The target is a DUF2750 domain-containing protein from Pseudomonas, and the sequence shown may be one domain of it. The binder is a nanobody, a single antibody domain that grips mainly through three loops, CDR1, CDR2 and CDR3. Everything reported here, structures and effects on binding alike, was computed from a structural model; it is plausible but has not been tested by measurement.

Target sequence: MSRDDRLDYFLHKVSDFEEVWGLHDNGWATSGFADGEAVPFWPEAALAMSCATAEWSGYEARSIPLGDFLVKWLPGMQADRRVCQVFPVPQCQGLVMTADDLARALWQVMD

Starting binder sequence: QVKLQQSGGGLVQPGGSLRLSCAASESVSKRSIMGWYRQAPGNQRELVATILNKGGATYADSVKGRFTISRDNAKNTVYLQMNNLEPGDTAVYYCNLEVYPEAFRPDEYWGQGTQVTVSS

This is the structural model for those sequences.
Amino acid sequence: MSRDDRLDYFLHKVSDFEEVWGLHDNGWATSGFADGEAVPFWPEAALAMSCATAEWSGYEARSIPLGDFLVKWLPGMQADRRVCQVFPVPQCQGLVMTADDLARALWQVMD
Amino acid sequence: QVKLQQSGGGLVQPGGSLRLSCAASESVSKRSIMGWYRQAPGNQRELVATILNKGGATYADSVKGRFTISRDNAKNTVYLQMNNLEPGDTAVYYCNLEVYPEAFRPDEYWGQGTQVTVSS
Repeated sequence: MSRDDRLDYFLHKVSDFEEVWGLHDNGWATSGFADGEAVPFWPEAALAMSCATAEWSGYEARSIPLGDFLVKWLPGMQADRRVCQVFPVPQCQGLVMTADDLARALWQVMD
Repeated sequence: QVKLQQSGGGLVQPGGSLRLSCAASESVSKRSIMGWYRQAPGNQRELVATILNKGGATYADSVKGRFTISRDNAKNTVYLQMNNLEPGDTAVYYCNLEVYPEAFRPDEYWGQGTQVTVSS
């Protein structure tokens, strides 16, 4: 799947099931991006677990309710200038998006 | 200018049940979050539960397992089923609607409030 195909899958899966997945181990998984951090998110627990390797070895998938994601997470990330990495896979980084752009995309797909 | 009309509430003994309803005056955008808040005298208003368009819900820890939020999109109505009520649940309950025309700045709407009193 291309990054665009993974973004489309993420948006629809997350809007249908109304949950988002991250990796967690005494804190949420992040990676460096420019001067700040990117936070990876997945549409399903198994897809998150497929990336729990190397620096994220020992992390577990943990769900975030979509309501909390839209109301708390994304606004907080935008304020902190942290970006989203949407649906990485072991072979390829996810699509990097601002929190604002991801929120707009999620709200729009609910139409 | 959506109006939220609440109903339900009243006086109930500990262990009892009540169901609150909140009807919107018009169709509610799918870009919305509905919820219930409560305020006891001398306290700040606190979140009780939220629900998204497809039923994804969140709950305050104090009500998990006892309260259930639901919505009927055809009737533009959100419900709060409250079971095993305790004196600590006594408060004015407010229906809330947040509509997101943009990513982070919702239009907020509030119901008029409904008193719930749990007393032996």

Residues were numbered sequentially along each chain as shown.

The site on the target was built mostly from helices. One edge was acidic, with D16 in a helix and E18 in the loop after it. The middle held L66, G67, D68, L70 and V71. The far side carried W107 and Q108, followed by M110 and D111 in a loop, with D100, A103 and R104 nearby.

In the starting pose, binder CDR1 placed R31 and I33 against target W107, and R31 also formed a salt bridge with D111. In CDR2, L52 lay against E18, L66 and G67, while K54 paired with D16. In CDR3, Y100 lay on W107, and F104 sat among L74, P75, Q78, A99, D100 and A103.

**Trial 1: G56S**

The G56S variant of this binder was predicted to be about the same as the best design so far in binding. G56, in CDR2, already formed a hydrogen bond from its backbone to target E18. S56 kept that bond, and its side chain added another to the backbone of E18. The extra polar contact probably duplicated a link that was already there. The edit was not carried forward.

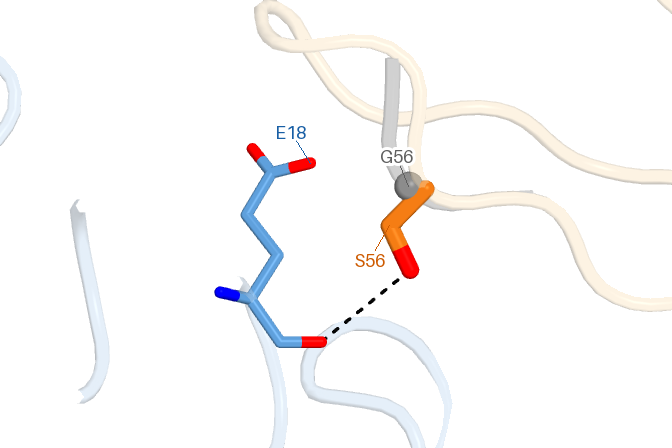
Close-up of G56S beside target E18, with the old side chain in gray, the new one in orange and the target's residue in blue. Each close-up shows one of several predicted models, with close polar atoms joined by dashes; the description keeps to bonds found in a majority of the models.

**Trial 2: G55S and A103L**

It seemed from the model that G55S with A103L, placed in the best design so far, was strongly unfavorable to binding. Binder G55 had formed a backbone hydrogen bond to target E18. Binder A103, in CDR3, had touched the target's own A103 and bonded through its backbone to W107. The variant had no reliably modelled placement, so its new contacts could not be read. Both edits added bulk where the binder had been small, which may have disturbed the fit, but the trial could not say which mattered more. The starting design stayed in place.

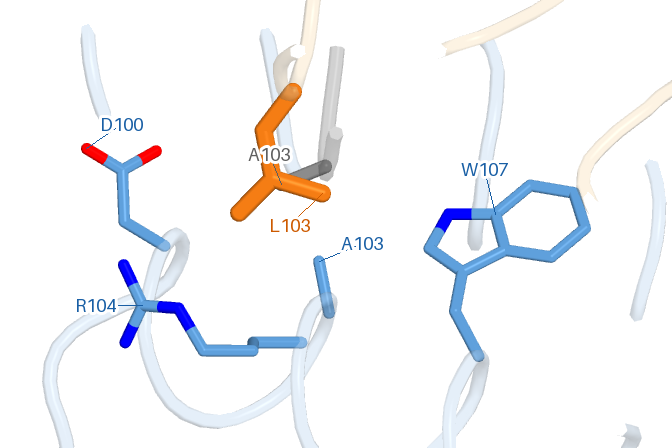
Close-up of the binder edit A103L near target D100, A103, R104 and W107.

**Trial 3: Y100T**

The predicted affinity of the Y100T variant, set against the best design so far, came out far behind. Y100, in CDR3, had rested on target W107. With T100 the model no longer gave a dependable pose. Threonine is smaller and has no aromatic ring, so it probably offered W107 too little surface. As the only edit, it carried the whole predicted loss, and it was dropped.

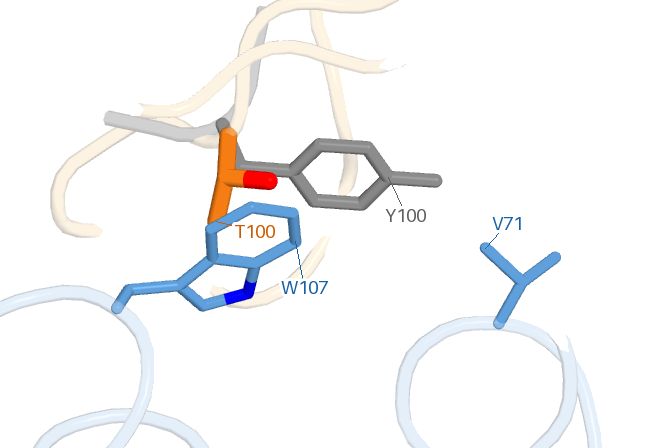
Close-up of Y100T, laid onto the earlier design's pose, with target V71 and W107.

**Trial 4: P101I**

Judged against the best design so far, P101I was predicted to confer improved binding to the target. The contacts did not explain why: neither P101 nor I101, in CDR3, held a lasting contact with the target. An indirect effect through the loop is possible, but nothing in the model showed it. I101 was carried forward into the new best design.

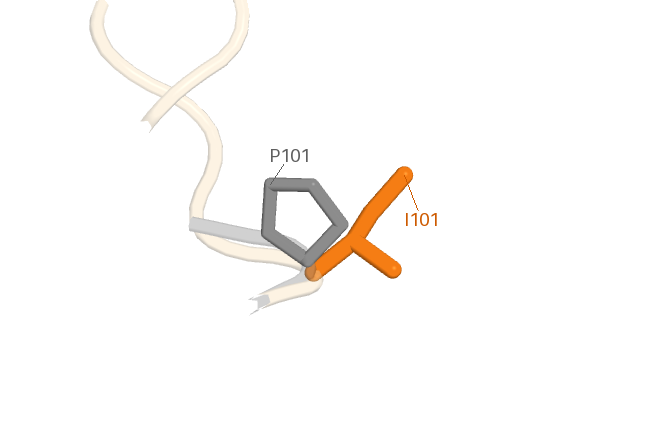
Close-up of P101I, where no target residue was close enough to be drawn.

**Trial 5: Y100G, E102K and F104H**

Relative to the best design so far, the trio Y100G, E102K and F104H was predicted to weaken the association with the target greatly. Y100 had covered W107, E102 had made only a marginal contact with the same residue, and F104 had nestled among L74, P75, Q78, D100 and A103 of the target. The variant's pose was too uncertain to interpret. Losing two large aromatic side chains from CDR3 probably hurt, though the three effects could not be separated. None of the edits was kept.

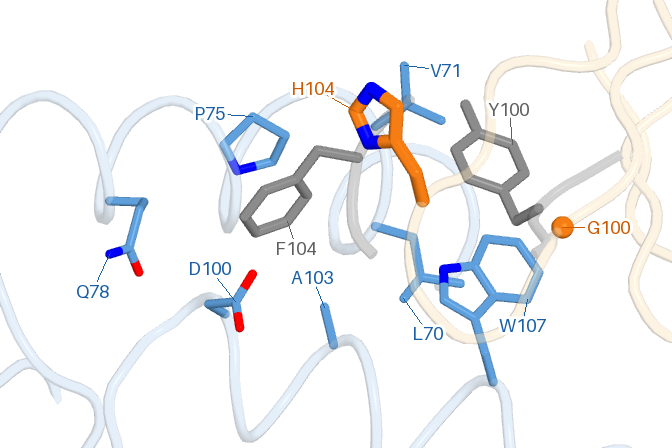
Close-up of Y100G and F104H, laid onto the earlier design's pose, with target L70, V71, P75, Q78, D100, A103 and W107.

**Trial 6: R31N, Y100M and E102F**

The variant carrying R31N, Y100M and E102F was predicted to be a much weaker binder than the best design so far. R31, in CDR1, had lain against W107, Q108 and D111 and formed a salt bridge with D111; Y100 had covered W107, with E102 at its margin. No trustworthy pose emerged for the variant. Asparagine carries no charge to pair with D111, a likely part of the loss, but the trial did not isolate it. The best design was unchanged.

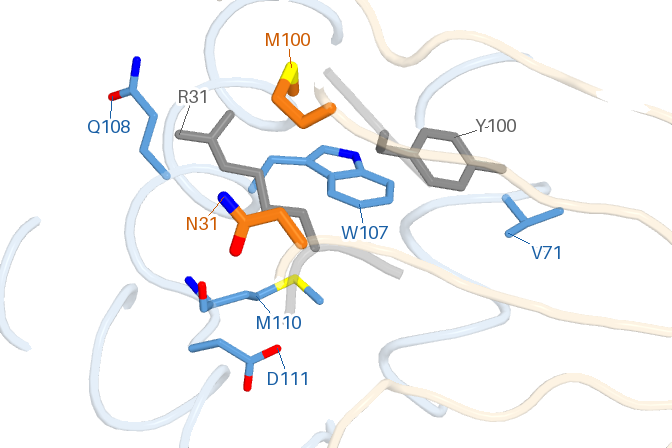
Close-up of R31N and Y100M with target V71, W107, Q108, M110 and D111.

**Trial 7: R31K, I33T and F104M**

It seemed from the model that R31K, I33T and F104M together, when placed in the best design so far, were strongly unfavorable to binding. Here the new contacts could be read. K31 and T33 still touched W107, but the salt bridge from position 31 to D111 was gone. M104 held no lasting contact where F104 had met five target residues. CDR2 also lost backbone hydrogen bonds from K54 and G55 to E18. The loss of the aromatic anchor at 104 was probably one cause among several. All three edits were set aside.

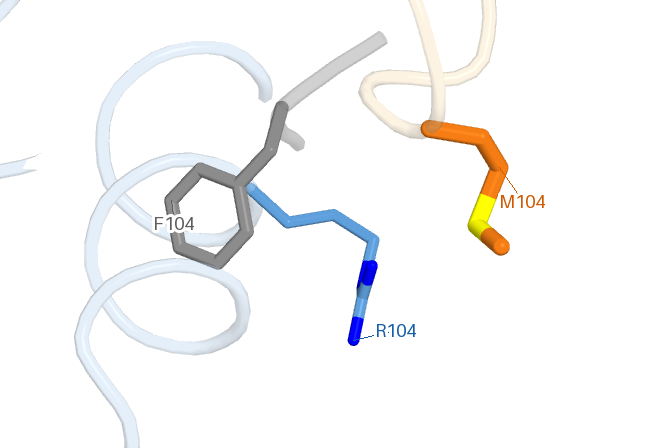
Close-up of the binder edit F104M, with the old binder laid onto the new pose and target R104 drawn.

**Trial 8: K54R and E98L**

The predicted affinity of the K54R and E98L variant, set against the best design so far, came out ahead. In CDR2, K54 had paired with D16 and bonded through its backbone to E18. R54 instead formed a salt bridge with E18, and its side chain made hydrogen bonds to the backbone of S15 and D16. In CDR3, E98 had held no lasting contact, whereas L98 lay against W107.

The pose shifted too. K30 took over the salt bridge with D111, while R31 left it and reached the backbone of Q108 with its side chain. Arginine's positive charge suited the acidic edge, and leucine's greasy side chain suited W107, so both edits may have helped, but their shares were not separated. Both were carried forward.

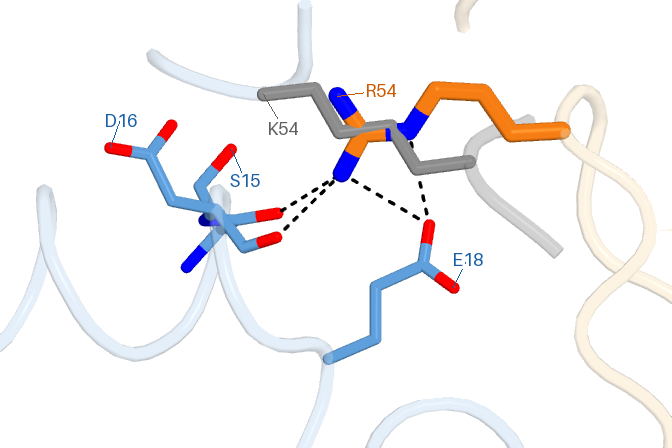
Close-up of K54R with target S15, D16 and E18.

**Trial 9: S32R, T50L and Y100F**

Judged against the best design so far, S32R, T50L and Y100F together were predicted to confer greatly diminished binding to the target. Position 32 stayed at the fringe of W107, and L50, like T50, touched V71. F100 still covered W107 but lost the hydrogen bond that Y100 had made to Q108. R31 swung back to W107 and D111, giving up its bonds to the backbone of Q108 and M110, and K30 lost its salt bridge. Phenylalanine lacks tyrosine's hydroxyl, which probably accounts for the missing bond at 100, though not necessarily for the whole decline. The edits were not kept.

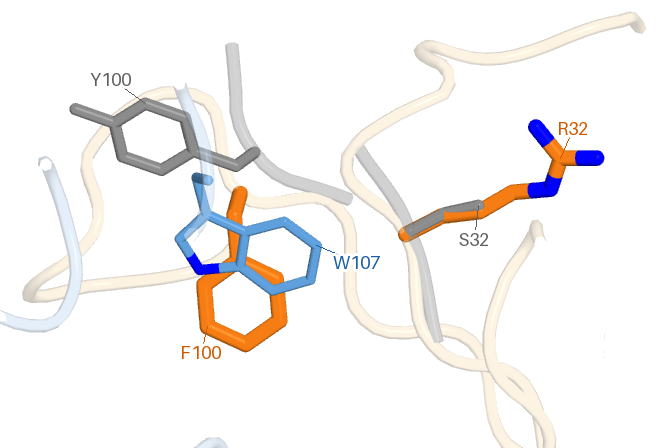
Close-up of S32R and Y100F, with the old binder laid onto the new pose and target W107 drawn.

**Trial 10: G56S**

Relative to the best design so far, G56S was predicted to leave the association with the target about the same. This was the edit of trial 1, now in the shifted pose. Both G56 and S56 only grazed E18, which fits the lack of a clear effect. G56 remained.

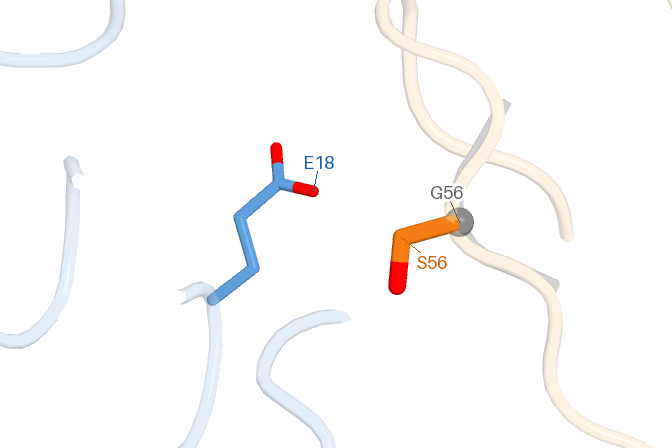
Close-up of G56S with target E18.

**Trial 11: I33A and L98D**

The variant carrying I33A and L98D was predicted to be a much weaker binder than the best design so far. I33 had filled a greasy patch made by L70, V71 and W107, and L98 had lain on W107. The variant could not be placed with confidence. Alanine is smaller and aspartate is charged, so both probably suited this nonpolar patch poorly; the trial did not divide the blame. The best design stood.

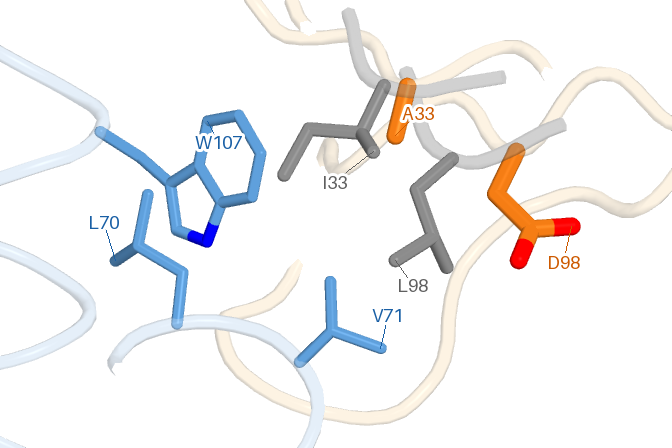
Close-up of I33A and L98D with target L70, V71 and W107.

**Trial 12: R31N**

It seemed from the model that R31N, when placed in the best design so far, was strongly unfavorable to binding. R31 had used its side chain to bond to the backbone of Q108 and M110, and had rested against both residues. The variant gave no clear pose. Asparagine is polar but much shorter, so it probably could not replace those contacts. This time the edit stood alone, so the predicted loss belonged to position 31. R31 was retained.

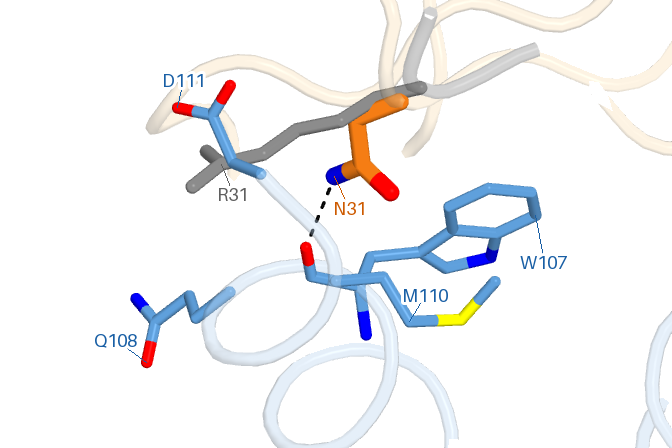
Close-up of R31N with target W107, Q108, M110 and D111.

**Trial 13: L98P and F104L**

The predicted affinity of the L98P and F104L variant, set against the best design so far, came out far behind. L98 had lain against W107, and F104 against D100 and R104 of the target. With both changed, the modelled pose was unreliable. L104 stayed nonpolar but lost the aromatic ring, and P98 offered a smaller side chain; either may have cost contact. Neither edit was carried forward.

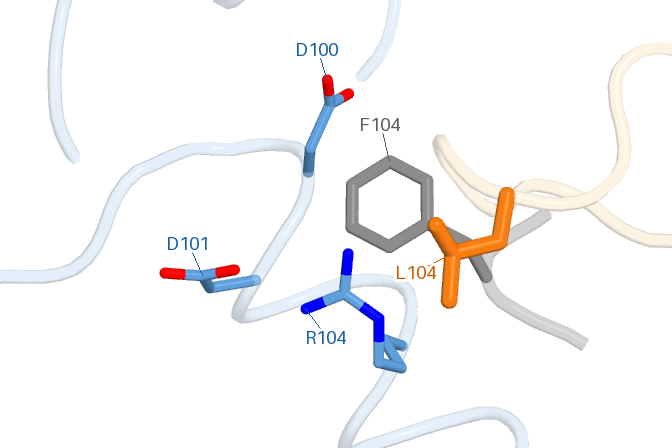
Close-up of the binder edit F104L with target D100, D101 and R104.

**Trial 14: R54L**

Judged against the best design so far, R54L was predicted to confer greatly diminished binding to the target. R54 had held E18 through a salt bridge and the backbone of S15 and D16 through side-chain hydrogen bonds. L54 lay against D16 and E18 and made a backbone hydrogen bond to E18, but could do none of what arginine's side chain had done. The pose also shifted, and K30 lost its salt bridge with D111 while R31 regained one. An uncharged side chain was probably a poor match for this acidic edge. R54 stayed.

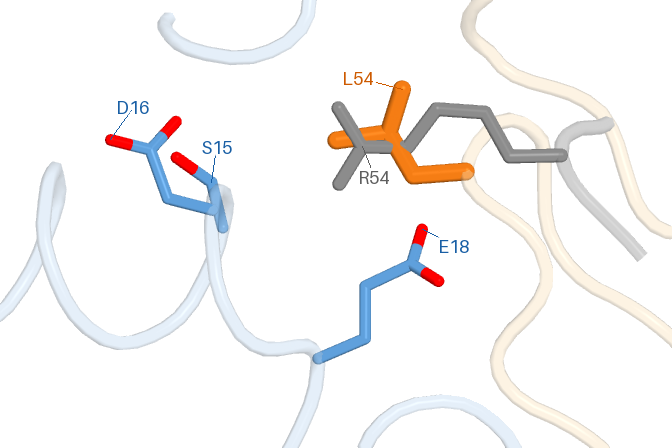
Close-up of R54L with target S15, D16 and E18.

**Trial 15: L52F and Y100S**

Relative to the best design so far, L52F with Y100S was predicted to weaken the association with the target greatly. L52, in CDR2, had sat against E18 and L66, while Y100 had covered W107 and bonded to Q108. The variant's contacts could not be read with confidence. Serine's small side chain probably left W107 poorly covered, but L52F may have contributed as well. Both edits were discarded.

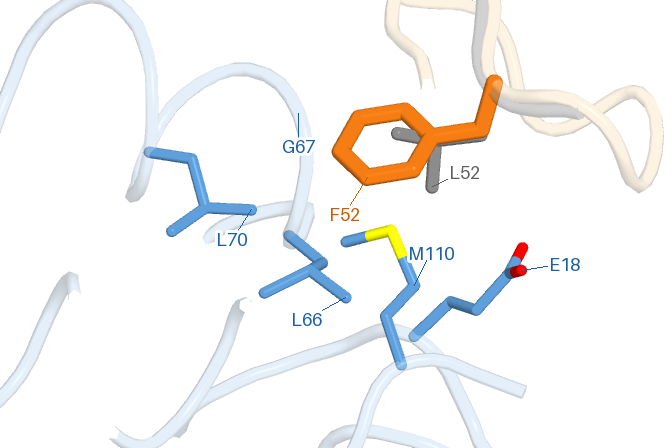
Close-up of L52F, laid onto the earlier design's pose, with target E18, L66, G67, L70 and M110.

**Trial 16: K30R, G56S and R105P**

The variant carrying K30R, G56S and R105P was predicted to be a stronger binder than the best design so far. R30 kept K30's salt bridge with D111, as expected from their shared positive charge. S56 now lay against E18, and R54 gained contact there as well. P105 gave up R105's salt bridge with target D100, yet F104 gained contact with the target's A103 and W107. G56S had made little difference alone, but that does not settle its role here, and the gain could not be assigned to any one edit. All three were carried forward.

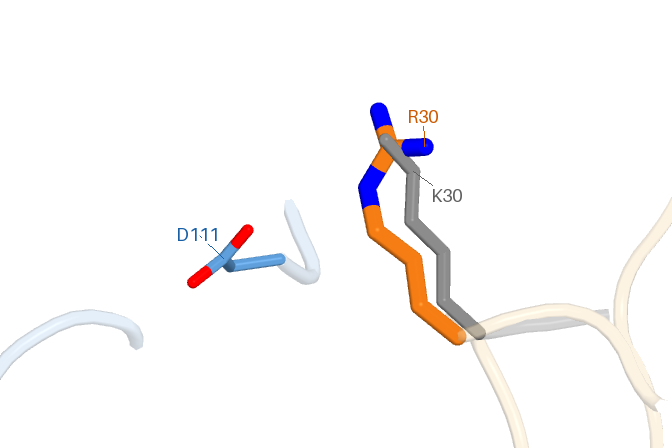
Close-up of K30R with target D111.

**Trial 17: L52S**

It seemed from the model that L52S, when placed in the best design so far, was strongly unfavorable to binding. L52 had rested against E18 and L66. S52 formed a hydrogen bond to E18 but lost the contact with L66. The polar gain probably did not repay the lost nonpolar contact. With no other edit present, the result pointed to position 52 itself, and L52 was kept.

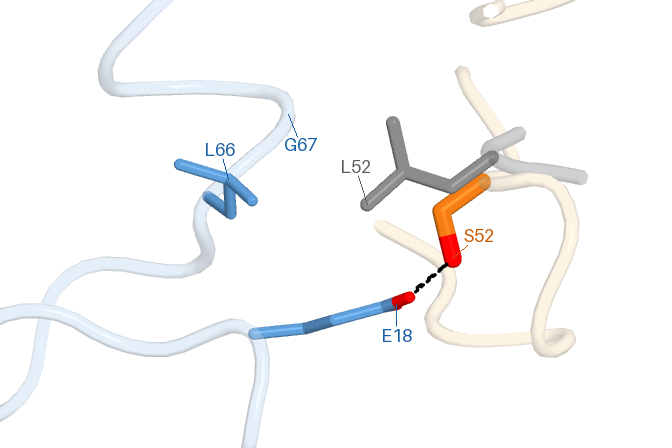
Close-up of L52S with target E18, L66 and G67.

**Trial 18: R31Y, Y100L and P106F**

The predicted affinity of the R31Y, Y100L and P106F variant, set against the best design so far, came out far behind. Y31 moved onto W107 and lost R31's bond to the backbone of Q108. L100 still touched W107 but lost Y100's contact and hydrogen bond with Q108. F106 reached L70 and P75 as well as W107, so one position gained contacts even as the whole declined. The pose shifted, and L52 left E18. Losing the polar links to Q108 was probably part of the cost. None of the edits was carried forward.

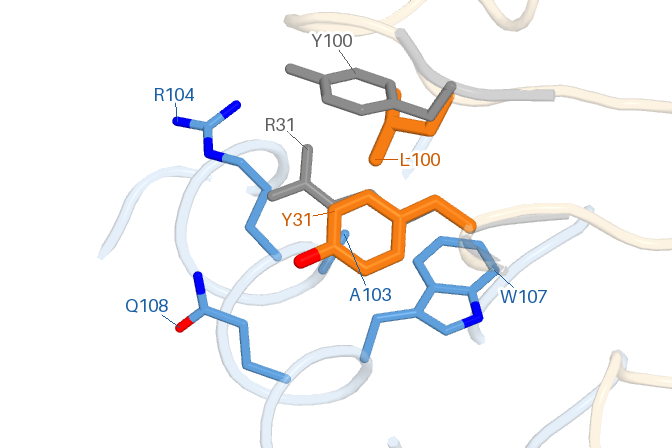
Close-up of R31Y and Y100L, with the old binder laid onto the new pose and target A103, R104, W107 and Q108 drawn.

**The final design**

The overall best was the design from trial 16, carrying K30R, K54R, G56S, E98L, P101I and R105P. It was predicted to bind far better than the starting design.

Final binder sequence: QVKLQQSGGGLVQPGGSLRLSCAASESVSRRSIMGWYRQAPGNQRELVATILNRGSATYADSVKGRFTISRDNAKNTVYLQMNNLEPGDTAVYYCNLLVYIEAFPPDEYWGQGTQVTVSS

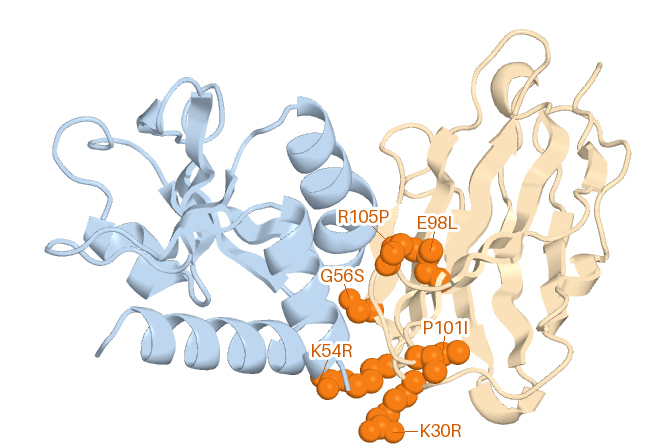
The whole final complex, with the target in pale blue, the binder in pale orange and the side chains that differ from the start shown as orange spheres.

**What this target wants from a binder**

The predictions favored a positive side chain at each end of the site. At position 54, arginine met the acidic edge at D16 and E18, and replacing it with leucine alone was costly. Its advantage over lysine was less certain, because K54R arrived with E98L. At position 30, either lysine or arginine could pair with D111. Arginine at 31 was also favored: asparagine alone was costly, and lysine and tyrosine appeared only in losing combinations.

Between those ends, the predictions favored nonpolar and aromatic contact. Leucine at 52 suited L66, and serine there was costly by itself. Tyrosine at 100 covered W107 and could also bond to Q108; threonine alone was costly, and every other replacement fell behind in company with other edits. The evidence for isoleucine at 33, leucine at 98 and phenylalanine at 104 was consistent but came only from combined edits.

Position 56 tolerated glycine or serine. Isoleucine at 101 was favored over proline for reasons the contacts did not reveal, and the value of proline at 105 remained tied to its companions.

The predictions therefore advise against removing the positive charge at 54, shortening R31, or trading L52 or Y100 for a small polar residue. They also advise caution about adding bulk at 55 and 103, where the only test changed both together. A new contact was no guarantee of a gain: S52 and F106 each made one in variants predicted to bind far less well.